# Side-chain swaps in a minibinder against a Pocillopora UPAR/Ly6 protein

The target was a UPAR/Ly6 domain-containing protein from Pocillopora, or possibly one domain of it.

Target sequence: MITKYRILIKLFQFKHINSFSFARLQVLCLLYGVLINLPPALTLQCYACLEYPGSQDSCAGASVVQCPSFFDSCMTMVASAEYYGMQYTTTAKNCSSSIYGCDESVMCGYVQTSVSGSGGSLKSCSLSCCSGDLCN

Starting minibinder sequence: EEETEELVEMVREMIAFFADQFAEMRKKTGGGPPPPPFPAKFFYFQLQPYLDKLPPEVKEELEEEMLEAMEQ

Folding the sequences together gives this model.
């Protein structure tokens, strides 16, 4: 039979659970259960929002999100486009990757292509990233 | 190939992450109309630098997955 189960049986036979030993064991089990069930607190937190004219979502009261581990930065992107003489500004905050999602010229290039393809004129576009919880 | 599989998994996690955020926005509007096309594309812009590193067939598959996830 298994050595670990033999040790457990001996501990069970000699335990003084009616007094000090049971209370201490119960506290240790609770602490152990809490420690092994705690989520990792190491993932980055960022503000997340998508604000545009008429949106219910607002970056002034942006939600807090826990980033997937491959996101190491918080980002803010602001773009303004003109359609039929009317200017529309969109602000987005979210988790991002410093490797893929934090190059302003690349990201604003995607926006430029999309705005031009829709018949608009891109008036401004900026993207910034920062590292640190809730830094955007 | 190994890099491609890792990138595909990362994009799928991103799609799920952004779809949850989009669903929360729709709940706030009480099931009203979806965001206008330009603001909705901001989720897609965040995926584009990843998608551009993938073969076109894989990219199209993931774009379809994103559209389906956003329409729920």
């Amino acid at each position: 039979m298994i050595t670990k189960y033999r040790i457990l049986i001996k501990l069970f036979q000699f335990k003084h659970i009616n007094s000090f030993s049971f209370a201490r064991l119960q506290v240790l089990c609770l602490l152990y259960g809490v420690l092994i069930n705690l989520p990792p607190a190491l993932t980055l937190q960022c503000y997340a929002c998508l604000e545009y004219p008429g949106s219910q979502d607002s970056c002034a009261g942006a939600s807090v999100v826990q980033c997937p581990s491959f996101f190491d930065s918080c980002m803010t992107m602001v773009a303004s486009a003109e359609y039929y003489g009317m200017q529309y500004t969109t602000t987005a905050k979210n988790c991002s990757s410093s490797i893929y999602g934090c190059d302003e010229s690349v990201m604003c290039g995607y926006v430029q292509t999309s705005v031009s393809g829709s018949g608009g004129s891109l008036k401004s576009c900026s993207l910034s990233c920062c590292s640190g919880d809730l830094c955007n | 190939e190994e890099e491609t599989e890792e990138l595909v998994e990362m994009v799928r996690e991103m799609i799920a992450f952004f779809a949850d955020q989009f669903a929360e926005m729709r709940k706030k509007t009480g099931g009203g109309p979806p965001p206008p096309p330009f603001p909705a594309k901001f989720f897609y812009f965040q995926l584009q630098p990843y998608l551009d590193k993938l073969p076109p067939e894989v990219k199209e598959e993931l774009e379809e997955e994103m559209l389906e996830a956003m329409e729920q």

All structures and outcomes described here are computed predictions that have not been verified by experiment.

## Trial 1: L7I and T29N

The swaps L7I and T29N increased predicted affinity, and the variant became the working design. In the binder's first helix, Ile7 grazed target Tyr100 just as leucine had, while Asn29 took over threonine's contact with target Gln56. These similar contacts did not explain the gain, and neither swap could be credited alone.

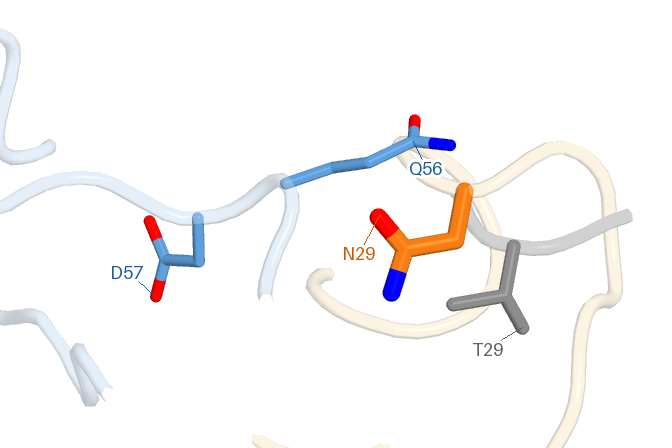
T29N is shown near target Gln56 and Asp57, with the old side chain gray, the new one orange and the target's residues blue. Throughout, dashed lines are the polar contacts of just the one model drawn; the text goes by what most predictions agree on, which may be fewer bonds.

## Trial 2: N29H and K41M

Combining N29H with K41M gave a predicted loss, so neither was kept. Binder His29 still lay against target Gln56. In the binder's second helix, Lys41 had hydrogen-bonded to target Ser114 and Ser118, whereas methionine, with no side-chain donor, only brushed Ser114. Binder Gln46 also lost its contact with target Met75 and its hydrogen bond to the Cys95 backbone, so the cost may have arisen away from the swapped positions.

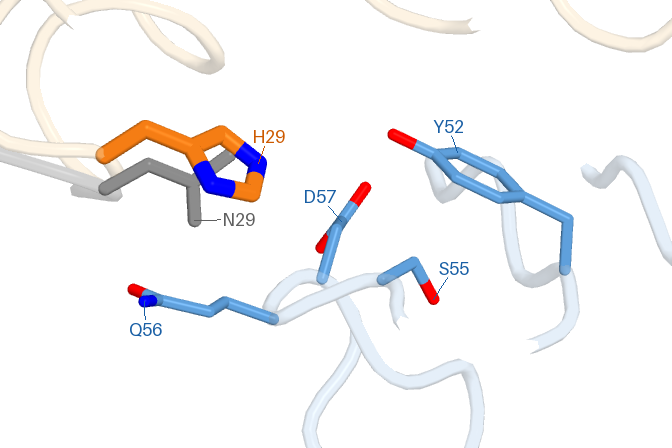
N29H is shown with target Tyr52, Ser55, Gln56 and Asp57.

## Trial 3: F38R and P39N

With F38R and P39N, the modelled interface improved, and both swaps entered the working design. At the start of the second helix, binder Phe38 had rested on target Ala79, Ala81, Val111 and Val115; arginine only skimmed Tyr83 and Ser118. Binder Asn39 kept proline's contact with target Tyr52 but not Leu50, and binder Lys41 lost its hydrogen bonds.

Gains along the first helix may have outweighed these losses. Binder Phe18 met target Phe71, binder Gln21 met target Val65, and binder Lys28 hydrogen-bonded to the backbone of target Gly61.

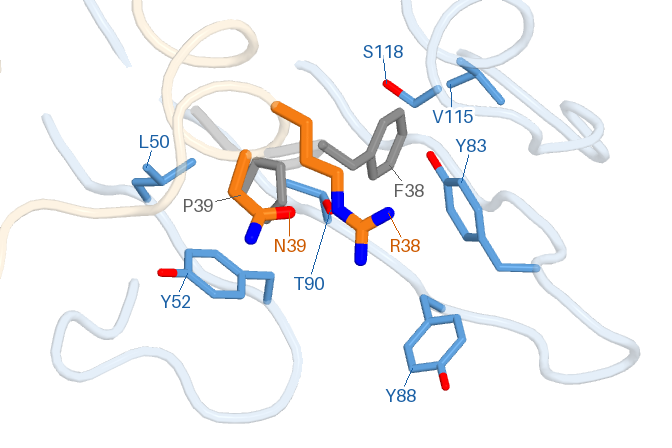
F38R and P39N are shown with target residues including Leu50, Tyr52, Tyr83, Val115 and Ser118.

## Trial 4: P34E and K53R

The variant carrying P34E and K53R ranked far worse and was set aside. Binder loop position 34 had no steady target contact before or after, and binder Arg53 lay against target Tyr100 as lysine had. Some contacts formed elsewhere, but those from the first helix to target Val65 and Gly61 disappeared. Because proline restricts backbone motion, its removal may have loosened the loop between the helices, although arginine could also have contributed.

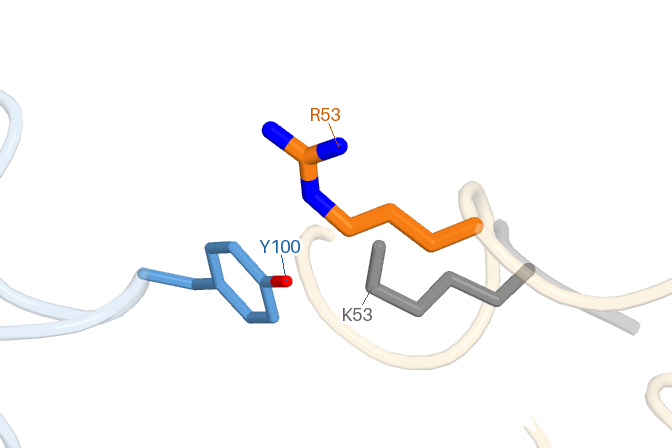
K53R is shown beside target Tyr100.

## Trial 5: N29M and K53F

Introducing N29M and K53F sharply decreased predicted affinity, leaving the working design unchanged. Binder Met29 made only glancing contact with target Gln56, while binder Phe53 stayed against target Tyr100. The hydrogen bond from binder Lys28 to target Gly61 was lost. Both swaps replaced polar side chains with hydrophobic ones, which may have been a poor match for partners able to form hydrogen bonds.

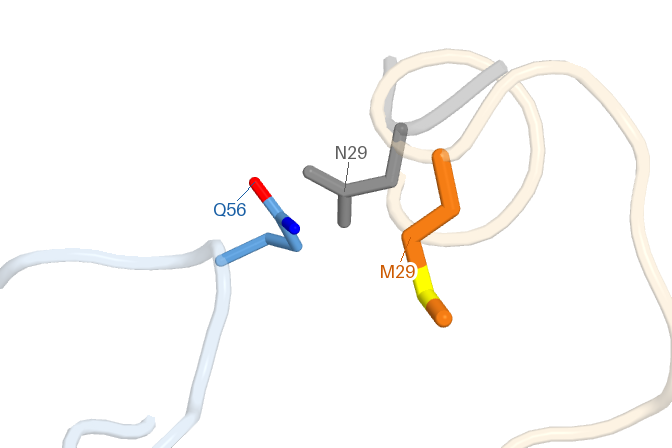
N29M is shown near target Gln56, with the old binder superimposed on the new pose.

## Trial 6: F17Y and F43Y

F17Y and F43Y together were computed to be strongly unfavorable and were discarded. Binder Phe17 had nestled among target Val65, Pro68, Phe71 and Cys95; tyrosine gained a hydrogen bond to Asn94 but lost Val65 and Cys95. Binder Phe43 had contacted target Ala48, Cys49, Leu50 and Asn94, with a backbone hydrogen bond to Asn94, whereas tyrosine retained only Leu50. Each swap added just a hydroxyl group, suggesting that at least one of these largely nonpolar sites had little room for it.

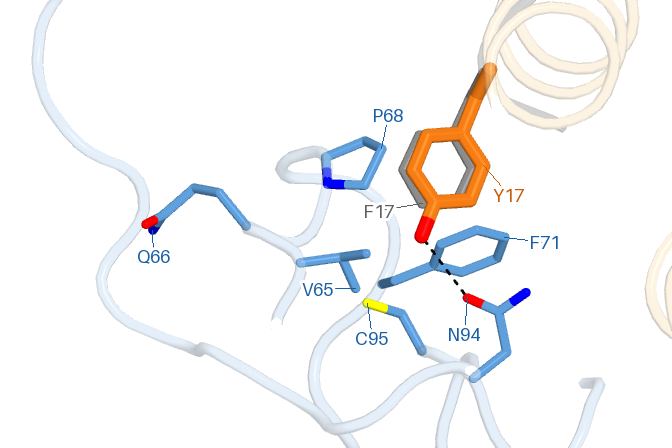
F17Y is shown with target Val65, Gln66, Pro68, Phe71, Asn94 and Cys95.

## Trial 7: E13D and F42D

The pair E13D and F42D brought a large predicted loss and was not adopted. Binder Asp13 preserved the contact with target Phe70. Binder Phe42, however, had sat against target Met77, Ala79, Thr90 and Val111, and aspartate found no steady partner. A short, charged side chain is costly to bury and cannot cover the area of an aromatic ring, making F42D the likelier cause.

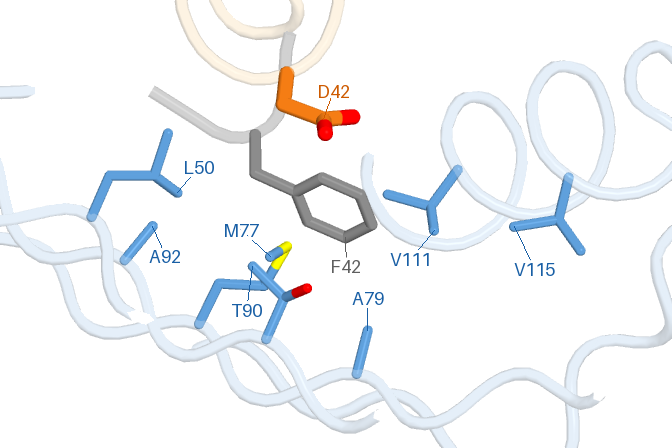
F42D is shown with target residues including Met77, Ala79, Thr90 and Val111.

## Trial 8: F17M and P36Y

After F17M and P36Y, the modelled interface deteriorated greatly, and the working design was retained. Binder Met17 reached target Pro68 and Cys95 but no longer Val65 or Phe71. In the binder's loop, Tyr36 lost proline's faint contact with target Tyr52. The binder also shifted on the target, possibly because flexible methionine replaced a rigid ring, or because the loop lost a proline.

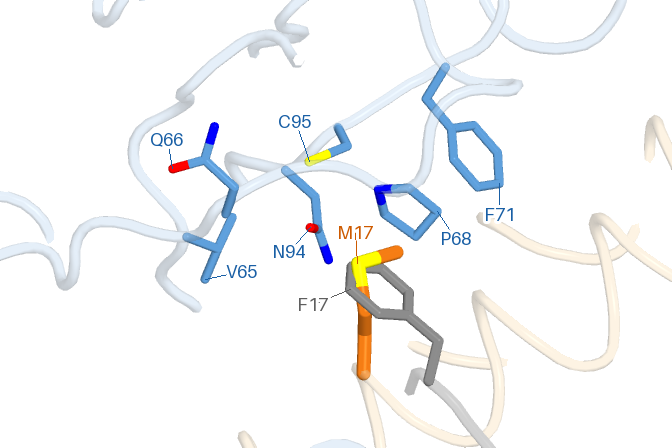
F17M is shown with target residues including Val65, Pro68, Phe71 and Cys95.

## Trial 9: D20R and F45I

The swaps D20R and F45I produced a predicted gain and joined the working design. Binder position 20 had no stable target contact in either form. Binder Ile45 kept phenylalanine's contacts with target Tyr110 and Val111, and exchanged Met77 and Ser114 for Met107. Binder Phe42 now reached target Val115, and binder Pro36 settled against target Tyr52. The smaller, branched side chain may have fitted the target helix better, though the charge reversal at position 20 could also have helped.

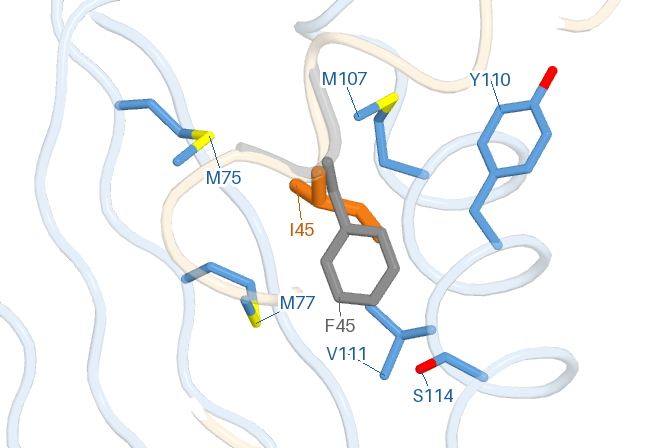
F45I is shown with target Met75, Met77, Met107, Tyr110, Val111 and Ser114.

## Trial 10: P34E and F42Q

When P34E was paired with F42Q, predicted affinity decreased steeply, and both were dropped. Binder Glu34 made no lasting target contact. Binder Gln42 lay against target Leu50 and Ala92, away from the patch of Met77, Thr90, Val111 and Val115 that phenylalanine had covered. Leaving this mostly hydrophobic surface probably mattered, but the effect could not be separated from that of the loop swap.

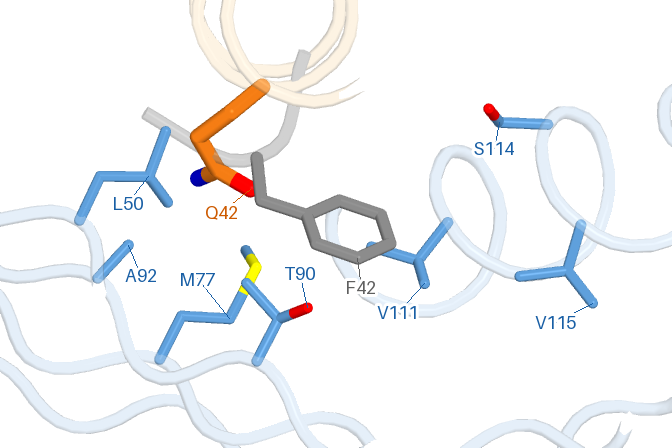
F42Q is shown with target residues including Leu50, Met77, Thr90, Ala92 and Val111.

## Trial 11: F42Q and Y50F

F42Q with Y50F ranked far worse than the working design and was rejected. Here binder Gln42 stayed against target Met77 and Thr90 and hydrogen-bonded to the latter, but lost Val111 and Val115. Binder Phe50 still touched target Tyr100, yet lacked the hydroxyl needed to bond to target Ser97. The new hydrogen bond apparently could not make up for these losses.

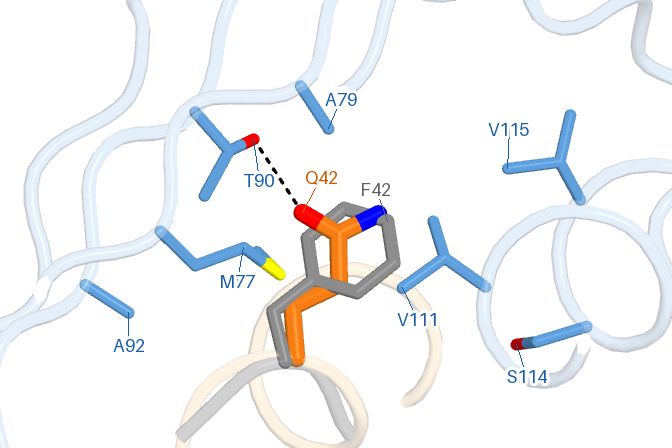
F42Q is shown with target residues including Met77, Thr90, Val111 and Val115.

## Trial 12: A40M and Y50K

A40M and Y50K were computed to be unfavorable and were not carried forward. Binder Met40, like alanine, only grazed target Leu50. Binder Lys50 kept contact with target Tyr100 but lost the hydrogen bond to Ser97. In addition, binder Lys53 left target Tyr100, and binder Met10 left target Phe70. Tyrosine's ring and hydroxyl may therefore have helped to seat this end of the binder.

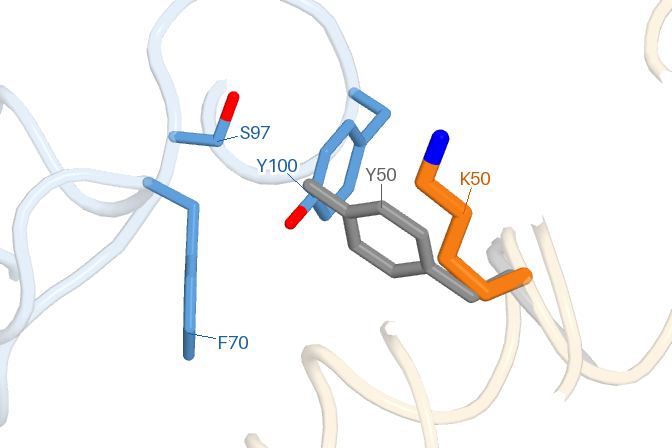
Y50K is shown with target Phe70, Ser97 and Tyr100.

## Trial 13: M14Q and P49M

Making M14Q and P49M caused a large predicted loss, so the working design stood. Binder Met14 had leaned on target Phe70 and Phe71, and binder Pro49 on target Tyr100, Met107 and Tyr110. The variant could not be placed reliably on the target, leaving its contacts unknown. A polar amide facing the phenylalanines, or a long side chain in place of compact proline, could each have disturbed the fit.

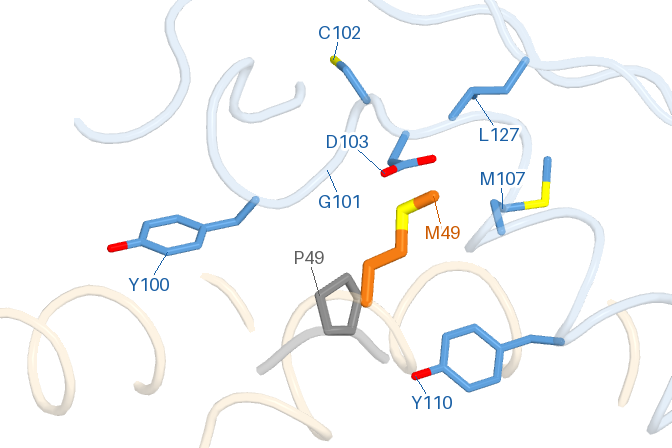
P49M is shown with target residues including Tyr100, Met107 and Tyr110.

## Trial 14: K41Q and F42Q

With K41Q and F42Q, the modelled interface deteriorated severely, and neither swap was retained. Binder Gln41 hydrogen-bonded to target Ser114, which lysine had only brushed. Binder Gln42 again left phenylalanine's patch for target Leu50 and Ala92, and the first helix lost contacts with target Val65, Phe71 and Asp57. As the swap shared with trials 10 and 11, F42Q was the most plausible cause.

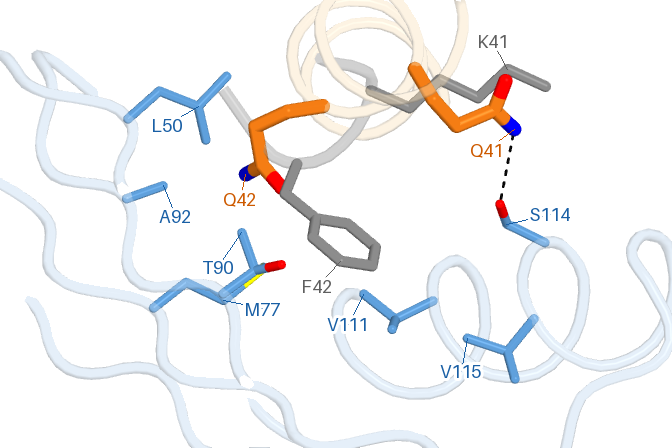
K41Q and F42Q are shown with target residues including Leu50, Met77, Ala92 and Ser114.

## Trial 15: A40S and Q46R

The combination of A40S and Q46R ranked much worse and was discarded. Binder Ser40 lost alanine's light touch on target Leu50. Binder Gln46 had fitted among target Phe71, Met75 and Ser96 while hydrogen-bonding to the Cys95 backbone. Arginine kept that bond and Met75 but lost Phe71 and Ser96. Its extra length and charge may have suited the site poorly, and although the second helix gained contacts elsewhere, the first lost some.

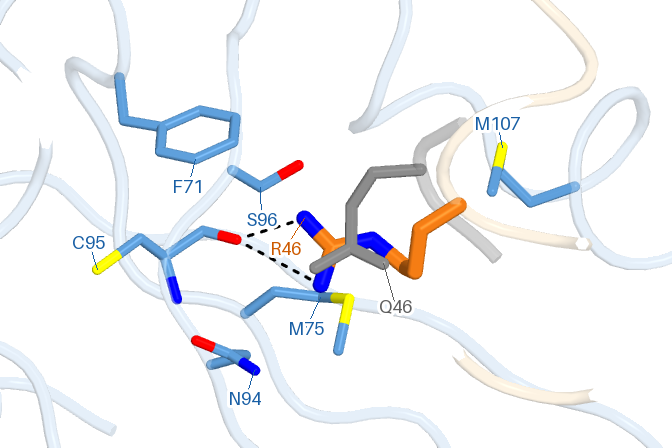
Q46R is shown with target residues including Phe71, Met75, Cys95 and Ser96.

## Trial 16: P34E and K53R

P34E and K53R, now made in a working design containing Arg20 and Ile45, again decreased predicted affinity sharply and were rejected. Binder Glu34 lightly touched target Tyr52, and binder Arg53 added a hydrogen bond to its contact with target Tyr100. Meanwhile, binder Phe42 lost target Val115, and binder Gln46 lost target Phe71. These modest changes did not readily explain so large a loss, though a loosened loop remained a possibility.

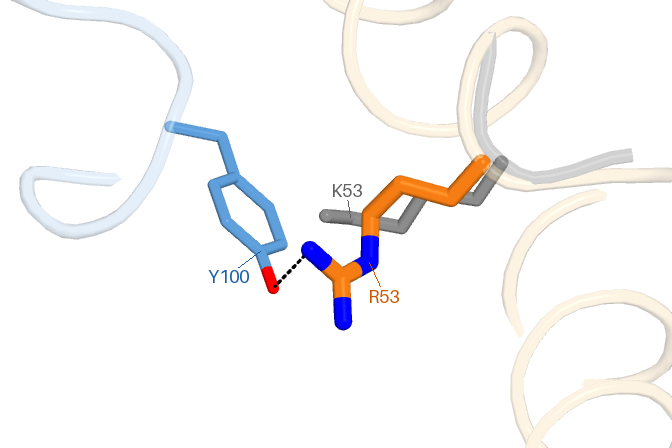
K53R is shown next to target Tyr100.

## Trial 17: M25K and Q48L

Together, M25K and Q48L were computed to be highly unfavorable and were not kept. Binder Lys25 formed a salt bridge with target Asp57 but gave up methionine's contact with Leu50, while binder Leu48 stayed against target Tyr110. Binder Lys28 lost both its own salt bridge to target Asp57 and its hydrogen bond to Gly61. The new lysine may thus have displaced an existing partner while sacrificing a hydrophobic contact.

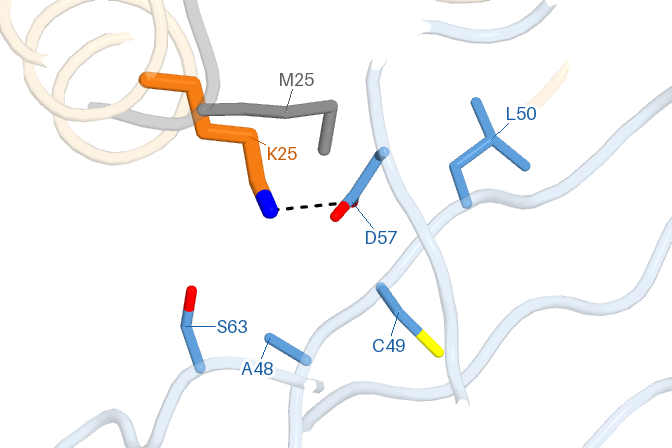
M25K is shown with target Ala48, Cys49, Leu50, Asp57 and Ser63.

## The final design: L7I, D20R, T29N, F38R, P39N and F45I

The best design was the one from trial 9, which also carried the swaps from trials 1 and 3. It ranked far better than the starting design, and its interface was predicted with confidence.

Final sequence: EEETEEIVEMVREMIAFFARQFAEMRKKNGGGPPPPPRNAKFFYIQLQPYLDKLPPEVKEELEEEMLEAMEQ

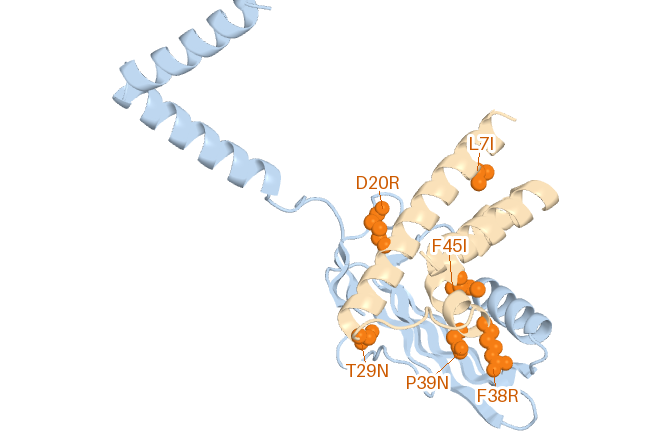
The final complex is shown with the target pale blue, the binder pale orange and the side chains that differ from the start as orange spheres.

## What the predictions favored

The predictions favored a largely hydrophobic interface spread over both binder helices. In the first, binder Met14 and Phe17 covered the target surface around Pro68, Phe70 and Phe71. In the second, binder Phe42 covered target Met77, Thr90, Val111 and Val115, and binder Phe43 lay against target Ala48, Cys49, Leu50 and Asn94. Smaller nonpolar residues, binder Ile45 and Pro49, suited the target helix at Met107 and Tyr110.

The favored polar residues had specific partners. Binder Gln46 bonded to the backbone of target Cys95, and binder Tyr50 to target Ser97. Binder Lys28 and Asn29 engaged target Asp57, beside an uncharged Met25 on the binder.

The predictions disfavored variants with a polar or charged residue at binder position 42, tyrosines at 17 and 43, arginine at 46 or lysine at 25, as well as those replacing binder Pro34, Tyr50 or Lys53. Because swaps always came in pairs, these preferences remained inferences, best supported at position 42. Across the trials, a new hydrogen bond or salt bridge repeatedly failed to preserve predicted affinity when it came at the expense of hydrophobic contact.